Side-chain replacements in a minibinder against a Clostridium RpiR family regulator

The target was an RpiR family transcriptional regulator from Clostridium, possibly a single domain of it, and the binder was a 73-residue miniprotein. All structures and outcomes here were predicted by computation, and none was measured.

Target sequence: MNEVIYRLLFLVNSNKEKDIYYTIAWTMLNNIKKVPKLNINQLADMCYTSSATISRFIKKLQYESFSEFKEQVDLNLKYYRLKASFNPKFIQEKSSTPDELTNDFYDLVINNLKQTSENLDIRKLDKLVEYIYRYKKIAFFGMQFSQYISMEIQTMLLMLGKLVTAFVDMQEQYQYVDDMDENSLAIILTVAGRVANTELIKKIKNKKAKLVIITQNPNTQYMEEADLVLLYGNPDVKSVESLVGGRYALLSVIDMIYYRYESLYNHTK

Starting design: SQREKDYREVQRLMKALPHLNQKQLEKLFYLLHKLHEELEDIFAQGDPGDPYLAEMRAYINAAAEKYIDYMSF

Predicted structure:
């Protein structure tokens, strides 16, 4: 559901030459609420280009038609509007009282971190760190926020002499699994648990790679398929408040991996 | 009424949620969004005093939240 916006943003952020495709993506993003209501000629006019160029752009983004592309944009906009209706109650009720909003928000984050501290299984953490030390071919998988976190731990582990794979382009993760085998370690980072969908996990298991999942969702079917599951955060993933705090807790777990790796395997102090 | 047909279809699709394909997930989302907007517009004009509408609103809100959680990363 969120893929069309991320495809446009990736193109804008990765384009060095600001070619016609950059201009189209940038124009669409600036007018994103209008896009579902435009025909292809109207969009071409907005971008100072031809409808043929728009059609090629849409196919480059792997959509079959402009109609399909517009439907996905419309669904994405509706999804975020509906999701906002379920923001934590204190956000909706206290938007005009900044001090109370601040206190309630940070209390929510602090509580998730405290629950992570109380519930994080240090033996599983140390086992994960041992896998990272022992395996030579390691990849971190994640979508959206978790993808960005994967690049952060890539940097942190490099400073300890351990090079791992992470992904700039979310669309490359599934294809990368073709390069894995039984000597590979796959680590999936997630907050709510859906990112470790059955297709990615099935592909990793078919390659016989070691599979680790780091999640706050204890109610996932992949608990039996992973070789290790490291749980963090609030165990009740149905709580909207747990989802808000969970991204901060995931970052704290990444730091714990770094410090435990350093403590256990970097003895040359 | 159309709202009642949509509501029954949402209930059917929610029951099968773990097994829905992409097209069915998009249909379920469309109906959830539609019913959520309709019901919230009704209740924004004041309490209609209809227990059936209140029950439907509660179900749709819970179902929408469950759908959002199911689709989250």
């Amino acid at each position: 559901m969120n893929e069309v916006i991320y495809r446009l943003l990736f193109l804008v952020n990765s384009n060095k030459e600001k070619d016609i495709y950059y201009t189209i993506a940038w124009t669409m993003l600036n007018n994103i609420k209008k896009v579902p209501k435009l025909n292809i000629n109207q969009l071409a006019d907005m971008c100072y280009t031809s409808s043929a160029t728009i059609s090629r752009f849409i196919k480059k983004l792997q959509y079959e038609s402009f109609s399909e592309f517009k439907e996905q944009v419309d669904l994405n906009l509706k999804y975020y509007r509906l999701k906002a209706s379920f923001n934590p109650k204190f956000i909706q009720e206290k938007s005009s009282t900044p001090d109370e909003l601040t206190n309630d928000f940070y209390d929510l984050v602090i509580n998730n971190l405290k629950q992570t501290s109380e519930n994080l299984d240090i033996r599983k953490l140390d086992k994960l760190v041992e896998y990272i030390y022992r395996y030579k071919k390691i990849a971190f998988f994640g979508m959206q926020f978790s993808q960005y976190i994967s690049m952060e731990i890539q940097t942190m582990l490099l400073m300890l002499g351990k090079l791992v794979t992470a992904f700039v382009d979310m669309q490359e993760q599934y294809q990368y699994v073709d390069d894995m085998d039984e000597n590979s370690l796959a680590i999936i980072l997630t907050v709510a648990g859906r990112v470790a969908n059955t297709e990615l996990i099935k592909k990793i298991k078919n390659k016989k790679a070691k599979l680790v999942i780091i999640t706050q969702n204890p109610n996932t079917q992949y608990m039996e398929e992973a070789d290790l599951v490291l749980l963090y955060g609030n165990p009740d993933v149905k709580s909207v408040e747990s989802l808000v705090g969970g991204r901060y807790a995931l970052l704290s777990v990444i730091d714990m991996i770094y410090y435990r790796y350093e403590s256990l395997y970097n003895h040359t102090k | 009424s159309q709202r009642e047909k949509d509501y029954r279809e949402v209930q059917r699709l929610m029951k099968a949620l773990p097994h829905l394909n992409q097209k069915q997930l998009e249909k379920l989302f469309y109906l959830l969004h539609k019913l959520h907007e309709e019901l919230e517009d009704i209740f924004a004009q004041g309490d209609p005093g209809d227990p059936y509408l209140a029950e439907m609103r509660a179900y749709i809100n819970a179902a929408a939240e469950k759908y959002i959680d199911y689709m989250s990363f």

The starting design met the target with its second and third helices and its tail. On binder helix 2, F29 nestled among target M1, L75, K78, Y79 and L82, while E26, H33, H36 and E37 made polar contacts with target Q72, R81 and S85. On helix 3, A64 and I68 covered target L82 and F86. The tail residues S72 and F73 formed backbone hydrogen bonds with the target stretch from T190 to R194.

Each variant was built on the best design so far, the incumbent, and compared with it. All replacements were in the binder.

1. D69->V, on helix 3, was predicted to be beneficial. The aspartate had only grazed target L243, whereas valine settled against S239, V240 and L243, and binder E65 gained a hydrogen bond to the backbone of target V240. This largely nonpolar patch probably suited a hydrophobic group better than a carboxylate, which is costly to remove from water. The variant became the incumbent.

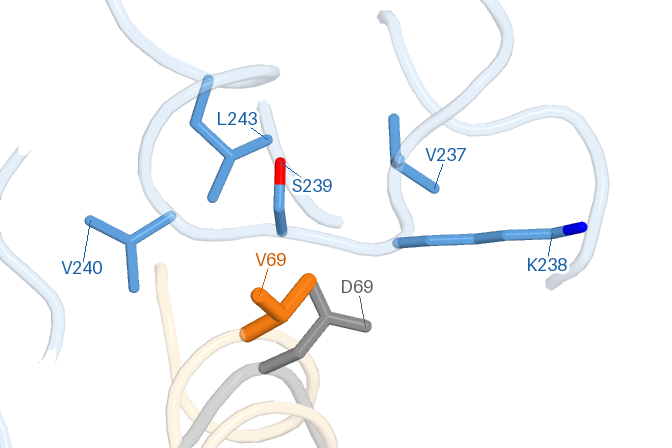
D69->V beside target S239, V240 and L243, with the old side chain gray, the new one orange and target residues blue. Here and below, any dashes link polar atoms that lie close in one sampled model; the text goes by what most predictions agree on, which may be fewer bonds.

2. S72->L, in the tail, was predicted to be neutral. Leucine added a contact with target K83 and kept the backbone hydrogen bond to R194. That bond needs no particular side chain, which may explain the tolerance. The incumbent kept serine.

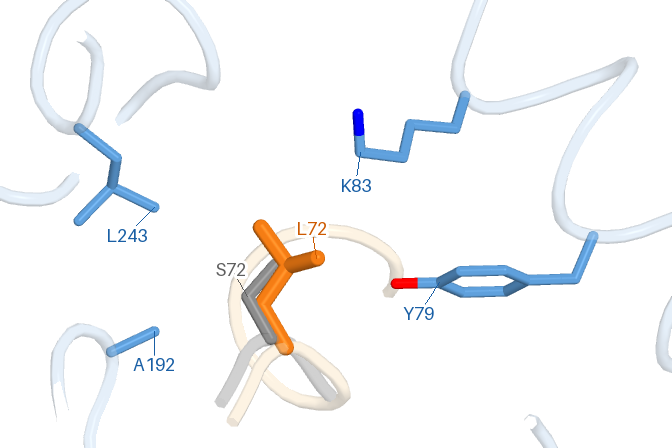
S72->L with target Y79, K83, A192 and L243.

3. With N61->L, on helix 3, the modelled interface neither improved nor deteriorated. Both side chains merely brushed target F86, so the added hydrophobic surface apparently had little to cover. The replacement was set aside.

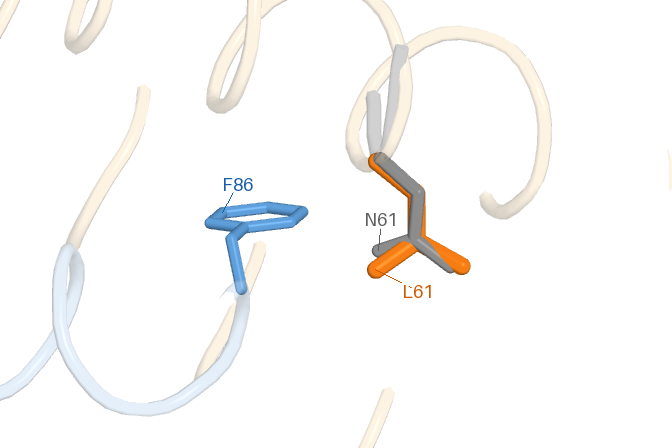
N61->L near target F86.

4. P18->H/F29->Y was strongly disfavored by the calculation and was dropped. In a binder loop, histidine kept the backbone hydrogen bond to target Q221 but lost proline's packing there. On helix 2, tyrosine kept phenylalanine's neighbors and added hydrogen bonds to the backbone of target K78 and Y79, while binder I68 lost its hold on Y79. Fitting a hydroxyl into this nonpolar site may have disturbed the packing nearby, although neither replacement was tested alone.

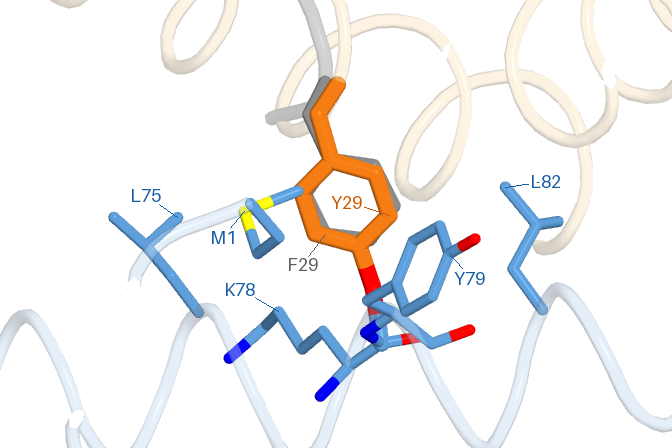
F29->Y among target M1, L75, K78, Y79 and L82.

5. H33->E, on helix 2, came out level in the prediction. Glutamate lay against target K78 as histidine had, and added a salt bridge to R81. Surface ion pairs compete with water and often yield little net gain, which could have been the case here. The incumbent stood.

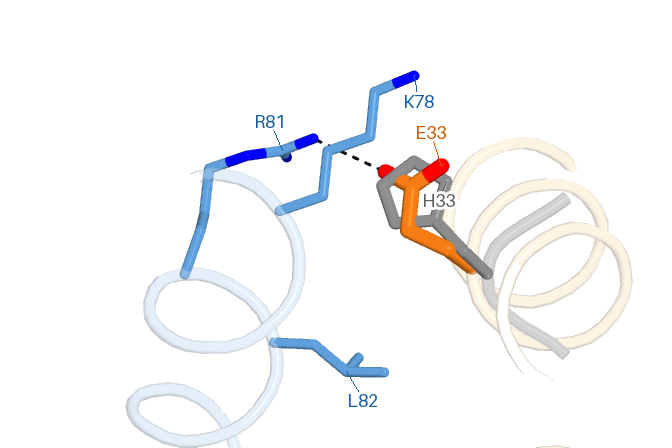
H33->E with target K78, R81 and L82.

6. H36->V, a turn further along, matched the incumbent in silico and was not kept. Either residue rested on target L82, suggesting that a small nonpolar side chain could supply this contact as well as the imidazole ring.

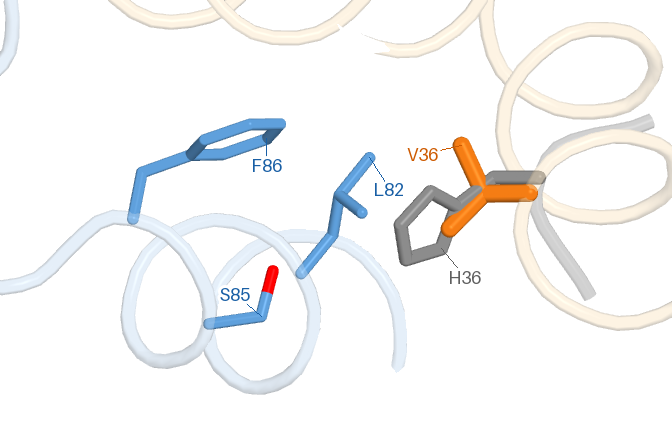
H36->V beside target L82, S85 and F86.

7. With I68->W, on helix 3, the modelled interface deteriorated sharply. Isoleucine had fitted against target Y79, L82 and K83. The tryptophan variant could not be placed reliably on the target, so there were no new contacts to interpret. The indole was plausibly too bulky for this central site, and isoleucine stayed.

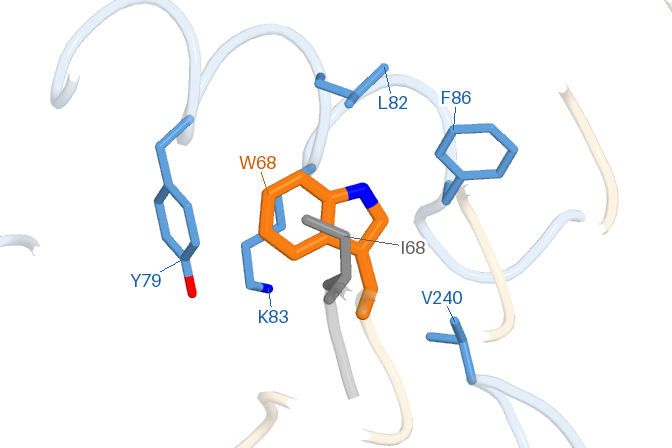
I68->W with target Y79, L82, K83, F86 and V240.

8. H36->Q/E65->L came out far behind in the prediction and was discarded. On helix 2, glutamine scarcely reached target L82, where histidine had rested. On helix 3, leucine still met target F86 but could not reproduce glutamate's hydrogen bond to the V240 backbone, and binder V69 lost contact with target S239 and V240. Glutamate may have held the helix against that loop, though the change at position 36 could share the blame.

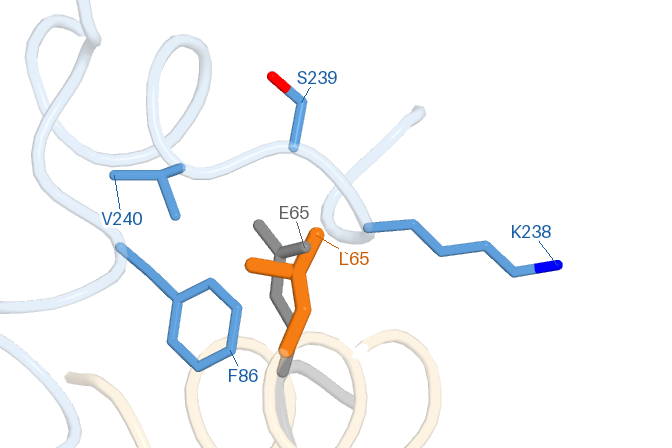
E65->L near target F86, K238, S239 and V240.

9. H33->F/F73->D outperformed the incumbent in silico and took its place. On helix 2, phenylalanine extended histidine's contact with target K78 to R81 and L82, and binder Y30 gained a hydrogen bond to the backbone of target L75. In the tail, aspartate gave up most of the old ring's packing, including that on target Q144 and F145, but hydrogen-bonded to S146 and added backbone bonds to T190 and G193. A ring can cover the aliphatic stems of lysine and arginine, and a small polar terminus may fit a site rich in hydrogen-bond partners. Either effect, or both, could account for the gain.

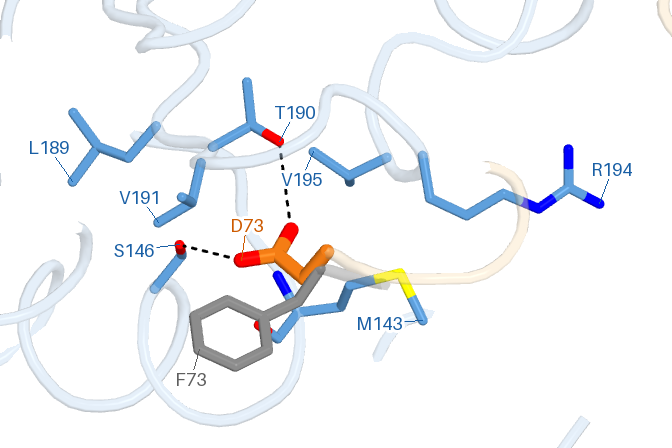
F73->D among target M143, S146, T190, V191 and R194.

10. The calculation was indifferent to E37->L/N61->V, and neither replacement was retained. Leucine on helix 2 forfeited the salt bridge to target R81, while valine on helix 3 stayed at the fringe of target F86, like asparagine. As in variant 5, an ion pair with R81 seemed to count for little.

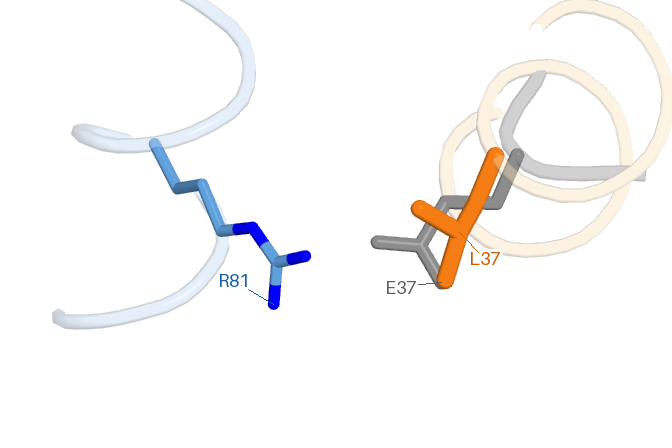
E37->L beside target R81.

11. E26->I, on helix 2, was neutral in the prediction, leaving the incumbent in place. Isoleucine lost the hydrogen bond to target Q72 but still leaned on L75. Elsewhere, binder V69 reached target V237 and binder S72 bonded to target Y79. The lost bond was presumably either minor or offset by these contacts.

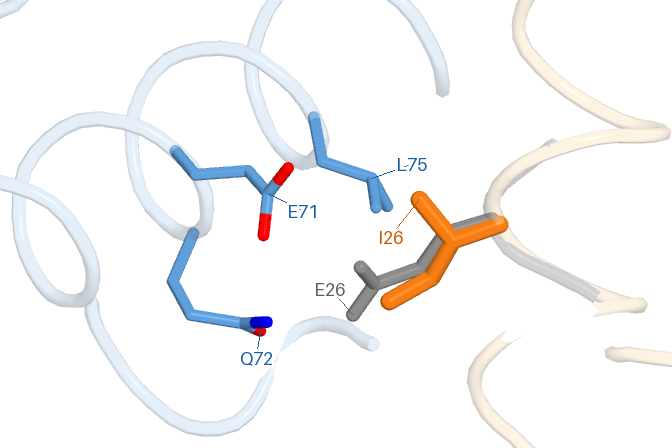
E26->I with target E71, Q72 and L75.

12. V69->L, on helix 3, performed on a par with the incumbent in silico. Leucine covered target S239, V240 and L243 as valine had, and also reached K238. Once this patch had a nonpolar partner, extra length appeared to add little, and valine remained.

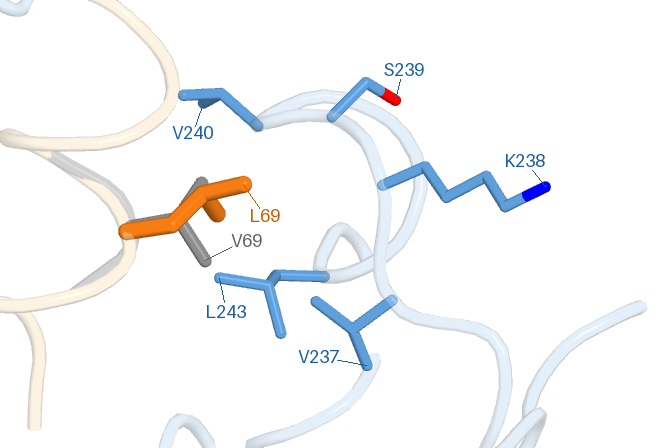
V69->L against target V237, K238, S239, V240 and L243.

13. Y70->S, near the end of helix 3, left the modelled interface about as good as before and was not adopted. Tyrosine had only skimmed target R194 and N197, and the serine variant made a backbone hydrogen bond to N197, with some rearrangement around binder D73. The ring seemed dispensable at this edge.

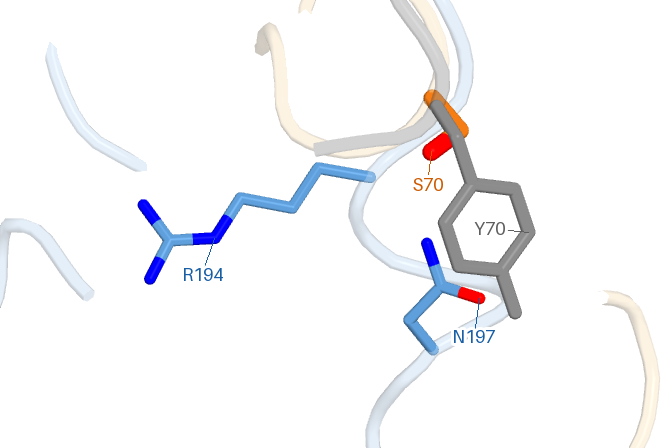
Y70->S near target R194 and N197.

14. F33->E/I68->M was predicted to be strongly deleterious and was rejected. Glutamate kept contact with target K78 but lost the ring's packing against R81 and L82, and binder Y30 parted from target D74 and L75. Methionine touched the same target residues as isoleucine: Y79, L82 and K83. The losses along helix 2 offered one explanation, but glutamate had been as acceptable as histidine in variant 5, so a poorer fit of the flexible methionine was also plausible. The two effects could not be separated.

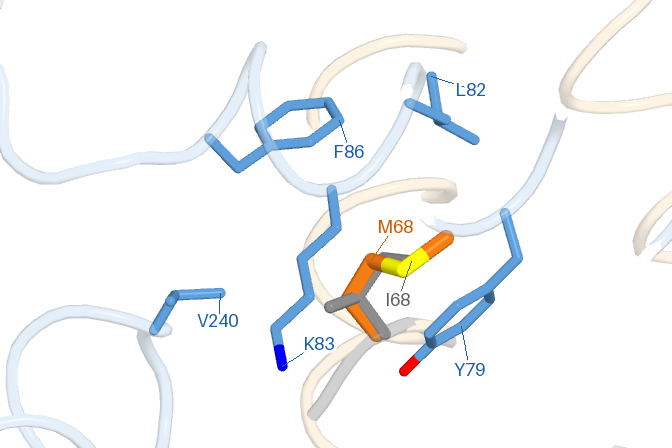
I68->M with target Y79, L82, K83, F86 and V240.

15. E26->Q, on helix 2, was neither favored nor disfavored by the calculation. Glutamine preserved the contacts with target Q72 and L75 and added a hydrogen bond to E71. With acidic, amide and aliphatic side chains faring alike, this position looked permissive. Glutamate was retained.

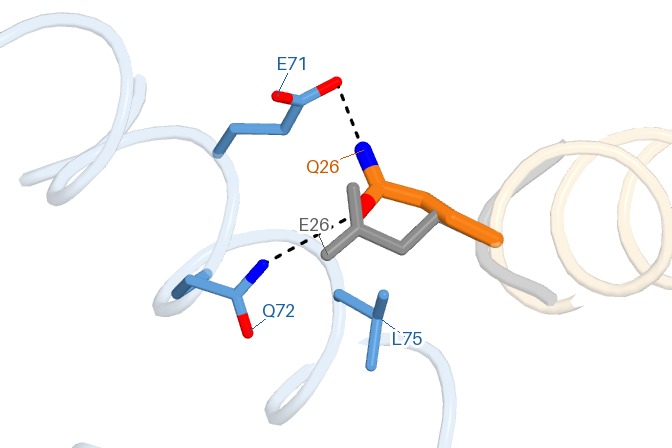
E26->Q beside target E71, Q72 and L75.

16. F29->L, on helix 2, came out ahead in the prediction and became the incumbent. Leucine kept contact with target L75 and Y79, gained M1, and let go of K78 and L82, while binder Y30 lost its hydrogen bonds to target D74 and L75. The smaller aliphatic group may have fitted this nonpolar site more comfortably, but the contacts alone did not explain the gain.

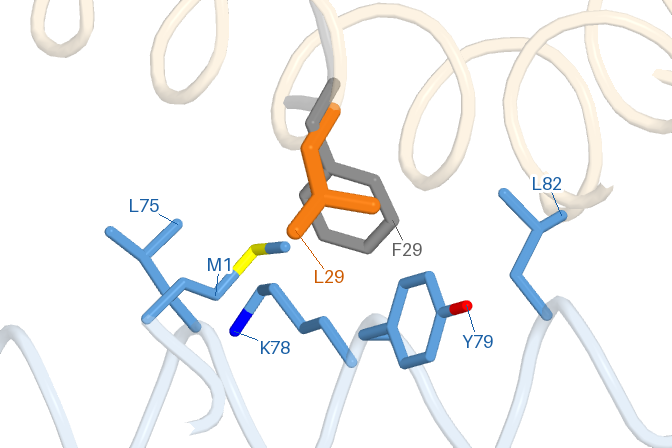
F29->L among target M1, L75, K78, Y79 and L82.

The best design overall carried F29->L/H33->F/D69->V/F73->D. It far outperformed the starting design in silico, and its interface was predicted with confidence.

Final design: SQREKDYREVQRLMKALPHLNQKQLEKLLYLLFKLHEELEDIFAQGDPGDPYLAEMRAYINAAAEKYIVYMSD

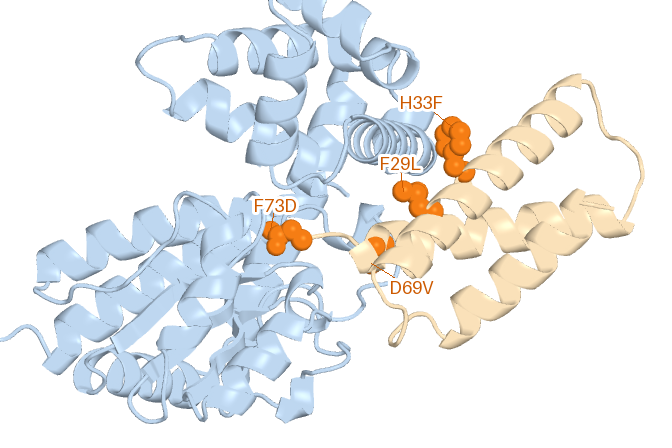
The final complex, with the target pale blue, the binder pale orange and the side chains that differ from the start as orange spheres.

Against this target, the predictions favored a nonpolar binder face along the target helix from L75 to F86, with leucine at binder position 29 and isoleucine at 68. Position 69 called for valine or leucine against target V240 and L243, with binder E65 nearby to hydrogen-bond to the target backbone. Phenylalanine at 33, over target K78 and R81, and aspartate at 73, bonded to target S146 and the T190 to G193 stretch, were favored as a pair.

Binder positions 26, 37, 61, 70 and 72 tolerated the replacements tried, as 36 did valine, and extra polar contacts at the rim brought no predicted gain. The calculations argued against aspartate at 69 and tryptophan at 68. They also cautioned against tyrosine at 29, leucine at 65 and methionine at 68, though each of these was seen only alongside a second replacement.